# Reshaping a minibinder against a Sphingomonas GAF domain protein

The starting design was a 93-residue minibinder lying across a mostly helical face of a GAF domain-containing protein from Sphingomonas.

Target sequence: MIRSGALTLFQRQAFTPILEVIRNELNSDAAGITIIYEESAFIIAASGFPVGRYNRSDSFCAHAILQSEELMIVPDLREDDRFSSHSTVDRRDGFRFYAGMQLLDDDRMPLGALWVIDKHPRDSLSNAEIACLRRVSQAVTAMMRRHAAVTVE

Starting binder: RRPYPYPSVAEAIYHAFLVPLRHGDAEAVEDALVIFAPYFRPEALRELRSFLRGVIGRGLDPDSPEFEAEAERLRRFLRENVAEDSEEARALQ

Predicted complex (target, then binder):
Amino acid sequence: MIRSGALTLFQRQAFTPILEVIRNELNSDAAGITIIYEESAFIIAASGFPVGRYNRSDSFCAHAILQSEELMIVPDLREDDRFSSHSTVDRRDGFRFYAGMQLLDDDRMPLGALWVIDKHPRDSLSNAEIACLRRVSQAVTAMMRRHAAVTVE
Amino acid sequence: RRPYPYPSVAEAIYHAFLVPLRHGDAEAVEDALVIFAPYFRPEALRELRSFLRGVIGRGLDPDSPEFEAEAERLRRFLRENVAEDSEEARALQ
Repeated sequence: MIRSGALTLFQRQAFTPILEVIRNELNSDAAGITIIYEESAFIIAASGFPVGRYNRSDSFCAHAILQSEELMIVPDLREDDRFSSHSTVDRRDGFRFYAGMQLLDDDRMPLGALWVIDKHPRDSLSNAEIACLRRVSQAVTAMMRRHAAVTVE
Repeated sequence: RRPYPYPSVAEAIYHAFLVPLRHGDAEAVEDALVIFAPYFRPEALRELRSFLRGVIGRGLDPDSPEFEAEAERLRRFLRENVAEDSEEARALQ
């Protein structure tokens, strides 16, 4: 099955206002939900960043799903050898900070990430901000699962 | 910092509830309640939950004037009950 950007209209409409609140709560320039499948990274909903299909090799979230910890924090993307040459980072008005919380299915398999990015570096997130990302990632994953009409191919 | 696309946090939360409400999706309404619980005093959250369950239970046509009236009640409730500065308020608590 494909966990693609072929999100139902309902899911994109429901997730977008949630992401707007998250972007405000974490004081970030953008927030989104990315699903990783095969060689694609699908931003299925976002605030402050375009939705759509991206190459997995270009995705910060592709790295977030590979680590054992559910939360990946990159305090400054320009100082990280994995990301410093990325087109959204290596530019005058580029992104500096990334935080991604894994979206875990019932088997604790990471499907993708709920993420925020910012144009200013940040050392970390507060415990309240981490709790917010965790709470929302669990609820979003539950919503996606119940609307399992999402096409997987 | 990018401009917030809604006039307030309460307005964004209104839209987050409105979408599942228009679809009669009680489970998605409960998920939204979990997501936004920190923005409400416990009494307000209980009142909101009861209101939303009541609207769902009526099975209103989302294009009807009756649904529009309930959506407007929801908007007013959220304007009056959502913590305006939840990041700062939570940091001080």

Binder helix 1 covered target F10, Q13, A14 and P17, while helix 2 set I35 and F36 into a hydrophobic patch formed by target I18, V21, V136 and A139. On the flanks, binder E27 and D31 paired with target R146, and binder Y39, S86 and R90 converged on target E25. The binder's N-terminal loop ran over target E20.

All structures and binding outcomes here were computed, not measured. Each trial added swaps to the best design so far, called the reference.

## Trial 1: P3->Q/P20->R

The predicted effect of P3->Q/P20->R was negative. Binder position 3 still only grazed target R23. In helix 1, R20 gained a hydrogen bond to the backbone of target A14, but binder H15, V19 and I35 lost contacts with target P17, A14 and V136, respectively. Accommodating the long arginine may have disturbed the surrounding packing.

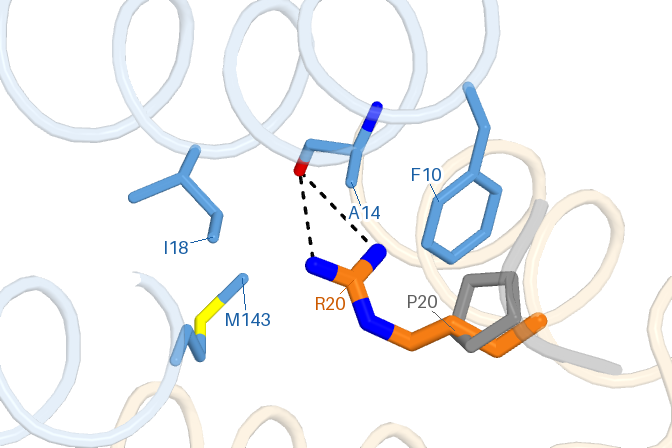
P20->R beside target F10, A14, I18 and M143, with the old side chain gray, the new one orange and target residues blue. Only one of the repeated predictions is pictured each time, with dashes for its possible hydrogen bonds; a bond that most other predictions lack is treated as absent in the text.

## Trial 2: I35->V/R90->Y

With I35->V/R90->Y, the design was predicted to bind worse. Valine, one carbon smaller, still met target I18 but no longer reached V136 or A139. In binder helix 5, tyrosine gave up the salt bridge to target E25 and found no lasting partner. Either loss could have mattered.

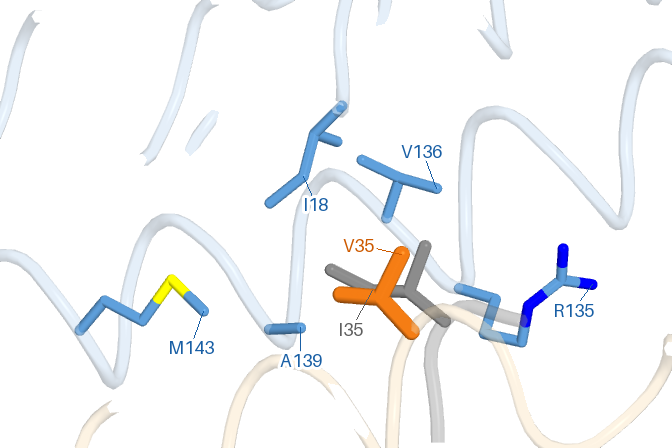
I35->V among target I18, R135, V136 and A139.

## Trial 3: P5->G/F36->A

P5->G/F36->A had a strongly negative predicted effect, and the binder could not be placed reliably. In the reference, P5 had rested on target E20, and F36 on target I18 and V21. Glycine probably loosened the loop, while alanine removed a ring from the hydrophobic center.

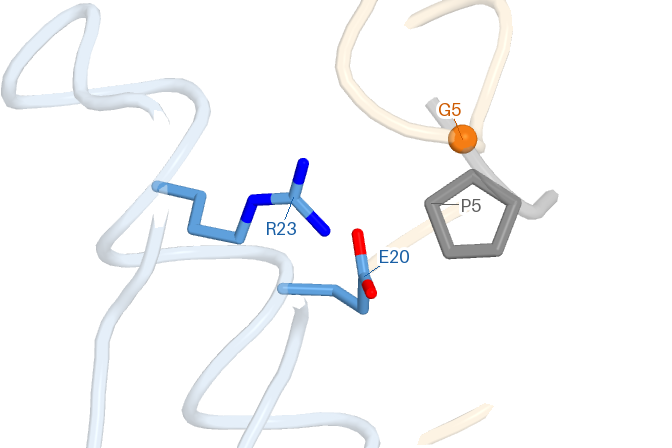
P5->G near target E20 and R23.

## Trial 4: V19->Y/E87->H

Predicted binding worsened with V19->Y/E87->H. The tyrosine kept helix 1 against target F10, Q13 and A14 and added a hydrogen bond to Q13. Binder position 87, in helix 5, had no persistent target contact before or after. The contacts did not explain the decline.

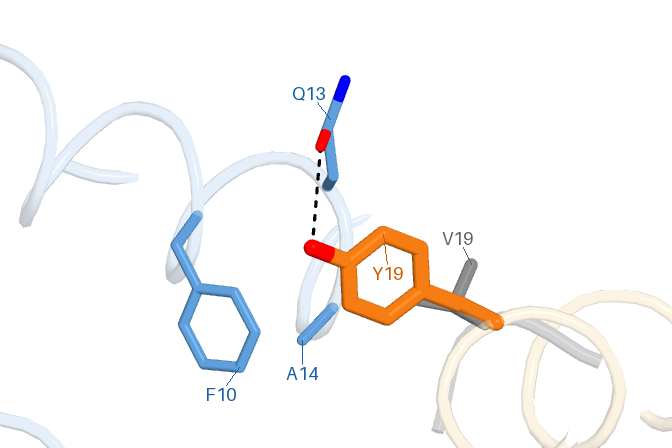
V19->Y beside target F10, Q13 and A14.

## Trial 5: E87->D/R90->G

For E87->D/R90->G, the predicted effect was negative. Binder position 87 stayed off the interface, and glycine removed the salt bridge to target E25. Binder Y4 picked up target R23, while binder A16 lost target P17. As in trial 2, the missing charge pair was a plausible cause, though neither trial isolated it.

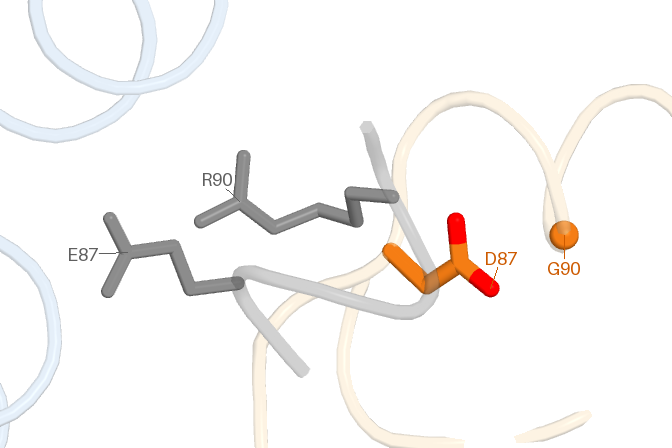
R90->G and E87->D, with the old binder laid onto the new pose and no target residue close enough to draw.

## Trial 6: A12->R/A16->N

The A12->R/A16->N variant was predicted to bind far worse, with no dependable model of the complex. Both helix 1 alanines had faced the target, A16 against target P17 and A12 just brushing target P17 and V21. There may have been too little room between the helices for larger, polar side chains.

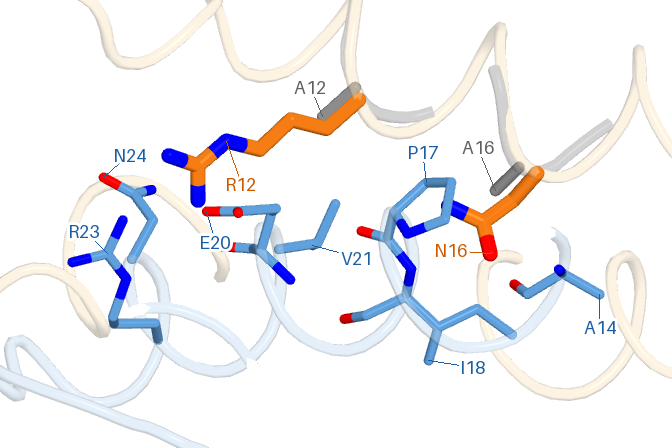
A12->R and A16->N, with the variant laid onto the earlier design's pose, near target P17, I18, E20 and V21.

## Trial 7: Y4->H/P5->L

Y4->H/P5->L had a positive predicted effect and became the reference. Both original loop residues had simply leaned on target E20. Now H4 also hydrogen-bonded to it, as did the backbone of L5, and binder R1 gained a salt bridge to target D29. Replacing proline frees a backbone NH, which may have suited the nearby carboxylate.

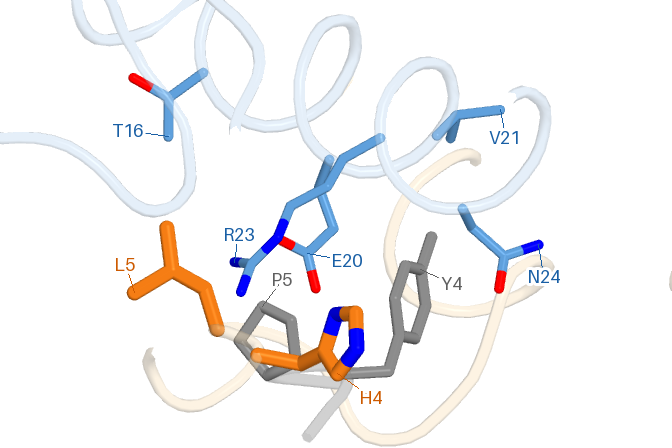
Y4->H and P5->L near target T16, E20 and R23.

## Trial 8: Y6->K/H23->M

Much worse binding was predicted for Y6->K/H23->M. In helix 1, methionine lay against target F10 as histidine had. Lysine, however, lost the tyrosine's hold on target P17 and E20, and binder R1 let go of target N27, S28 and D29. This suggested that the ring helped seat the whole loop.

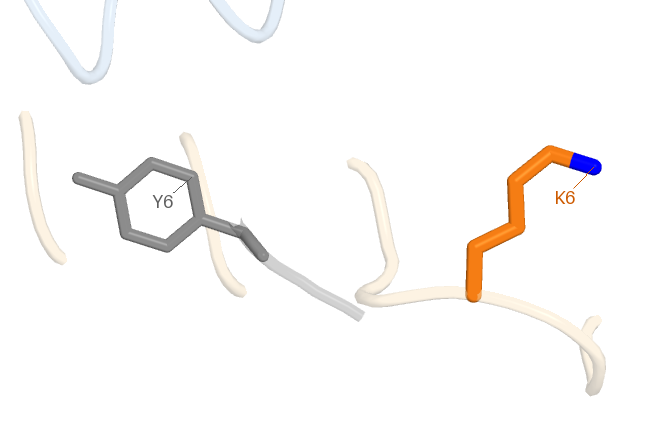
Y6->K, with the old binder laid onto the new pose and no target residue near enough to show.

## Trial 9: Y39->R/S86->P

The predicted effect of Y39->R/S86->P was strongly positive, and both swaps were carried forward. In helix 2, Y39 had touched target V21 and hydrogen-bonded to target E25; arginine instead formed a salt bridge with that glutamate and a hydrogen bond to target N24. In helix 5, proline traded serine's hydrogen bond for packing against target N24 and E25. Binder V9 also reached target V21. Better matching of charge and shape probably outweighed a few contacts lost elsewhere.

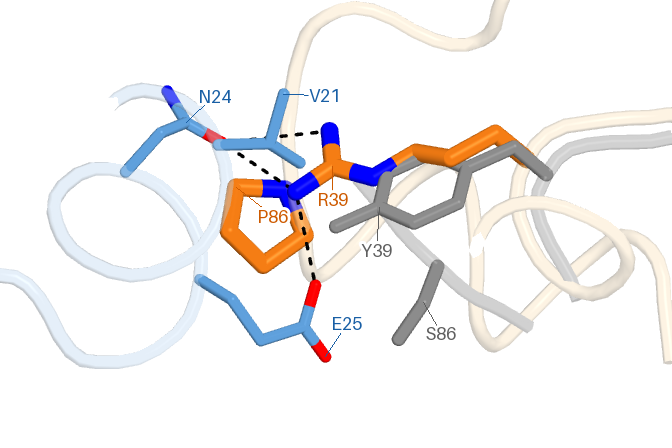
Y39->R and S86->P beside target V21, N24 and E25.

## Trial 10: V19->A/E27->N/P86->S

V19->A/E27->N/P86->S was predicted to bind far worse than the new reference. Alanine fell short of target F10. Neutral N27, in helix 2, still touched target R146 but lost the salt bridge and backbone hydrogen bond. Serine exchanged proline's packing for hydrogen bonds to target E25. With three sites altered together, the cost could not be assigned to one.

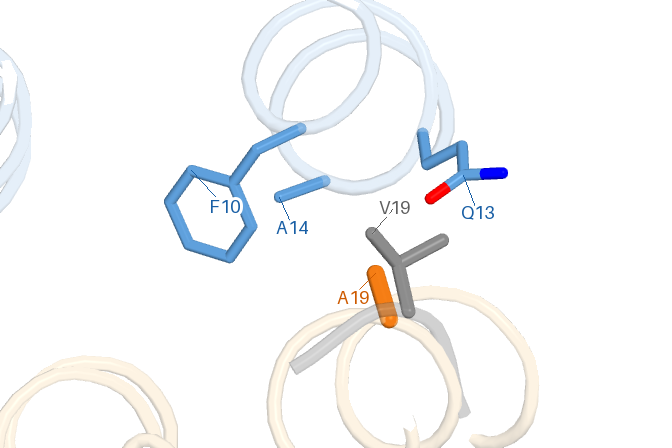
V19->A beside target F10, Q13 and A14.

## Trial 11: P3->N/H4->L/D85->T

Better binding was predicted for P3->N/H4->L/D85->T, which became the reference. N3 made a backbone hydrogen bond to target R23, which proline had only skimmed. L4 stayed against target E20 without histidine's hydrogen bond, and T85 came lightly against target N24. Binder Y6 and E84 gained backbone hydrogen bonds to target E20 and N24, respectively, and binder D25 bonded to target H147. The benefit may have come from how the loops settled.

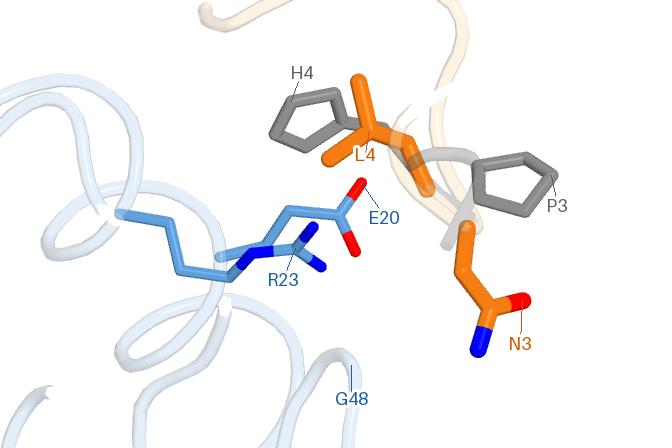
H4->L and P3->N near target E20, R23 and G48.

## Trial 12: L5->K/A32->F/R39->I

L5->K/A32->F/R39->I produced a large negative predicted effect. K5 kept the backbone bond to target E20. In helix 2, F32 reached target A14, F15, I18 and M143, where alanine had hardly made contact, but I39 lost the links to target N24 and E25. The added hydrophobic contact apparently could not compensate, or the ring itself displaced its neighbors.

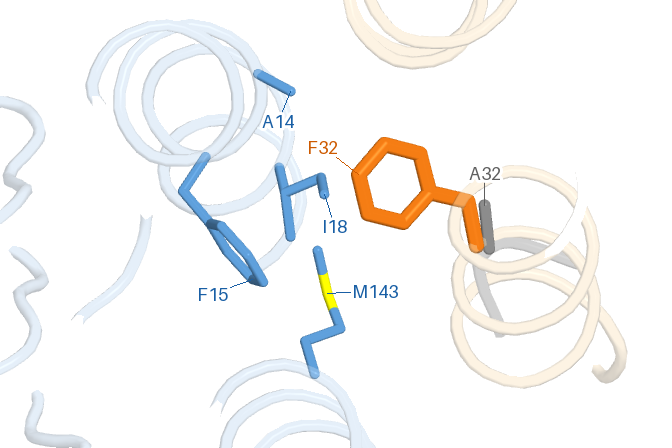
A32->F among target A14, F15, I18 and M143.

## Trial 13: L5->V/E84->D

The design carrying L5->V/E84->D was predicted to bind worse. V5 preserved the backbone bond to target E20, but D84 lost the one to target N24. Binder N3 also lost its bond to target R23, and binder V9 its packing with target V21. Even these conservative swaps seemed to shift the loops.

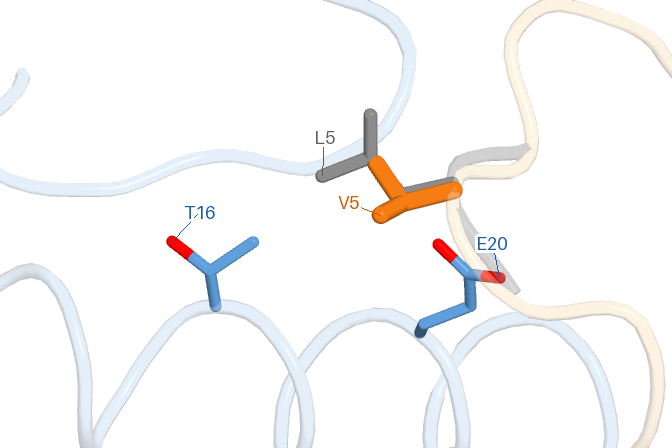
L5->V near target T16 and E20.

## Trial 14: R2->E/Y6->H

R2->E/Y6->H gave a negative predicted effect. Binder position 2 kept its backbone bond to target R23, although neighboring N3 lost its own. Histidine added a hydrogen bond to target E20 but gave up tyrosine's packing against target P17 and E20. Together with trial 8, this pointed to the value of that packing.

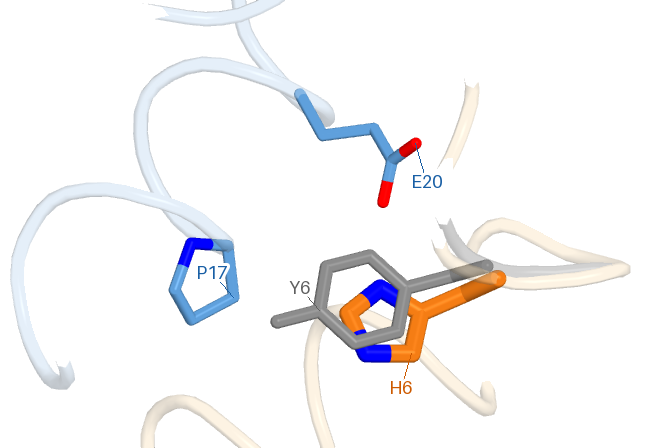
Y6->H beside target P17 and E20.

## Trial 15: L5->F/A28->V

Predicted binding was far worse with L5->F/A28->V. F5 retained the backbone bond to target E20. In helix 2, valine pressed against target M143, which alanine had scarcely reached, and binder D25 lost its hydrogen bond to target H147. Crowding was possible, but these modest changes did not fully explain so large a decline.

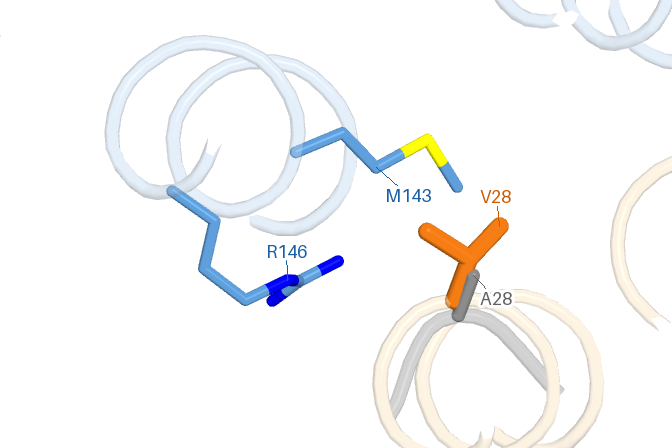
A28->V beside target M143 and R146.

## The resulting design

The best design came from trial 11 and was predicted to bind far better than the start, from which it differed by P3->N/Y4->L/P5->L/Y39->R/D85->T/S86->P.

Final binder: RRNLLYPSVAEAIYHAFLVPLRHGDAEAVEDALVIFAPRFRPEALRELRSFLRGVIGRGLDPDSPEFEAEAERLRRFLRENVAETPEEARALQ

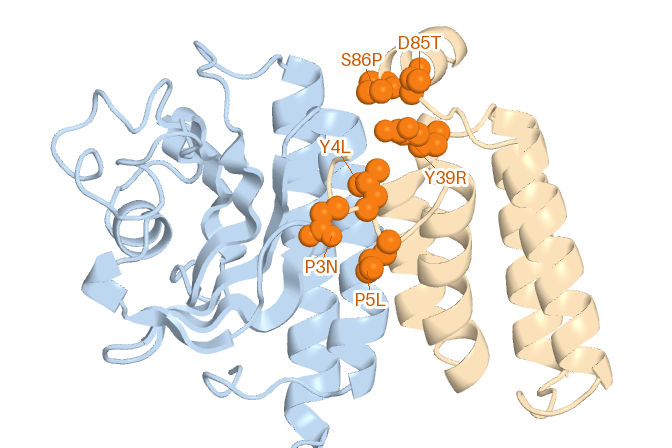
The final complex, with the target pale blue, the binder pale orange and side chains that differ from the start as orange spheres.

## What this target wants from a binder

Every trial combined swaps, so preferences at single positions remained inferences. The predictions favored a hydrophobic center, with binder I35 and F36 covering the patch around target I18, and a medium-sized V19 reaching target F10. On either side they favored complementary charge: acidic binder E27 and D31 at target R146, and basic binder R39 at target E25, with binder P86 packed alongside. Along target E20 and R23, they favored a binder loop offering backbone hydrogen bonds, with leucines at positions 4 and 5 and a tyrosine at 6 lying over target P17.

The predictions argued against shrinking the hydrophobic anchors, removing the charge pairs, or enlarging binder alanines 12, 16, 28 and 32, which lay close to the target helices. They also disfavored designs that gained a hydrogen bond while giving up established packing against target P17.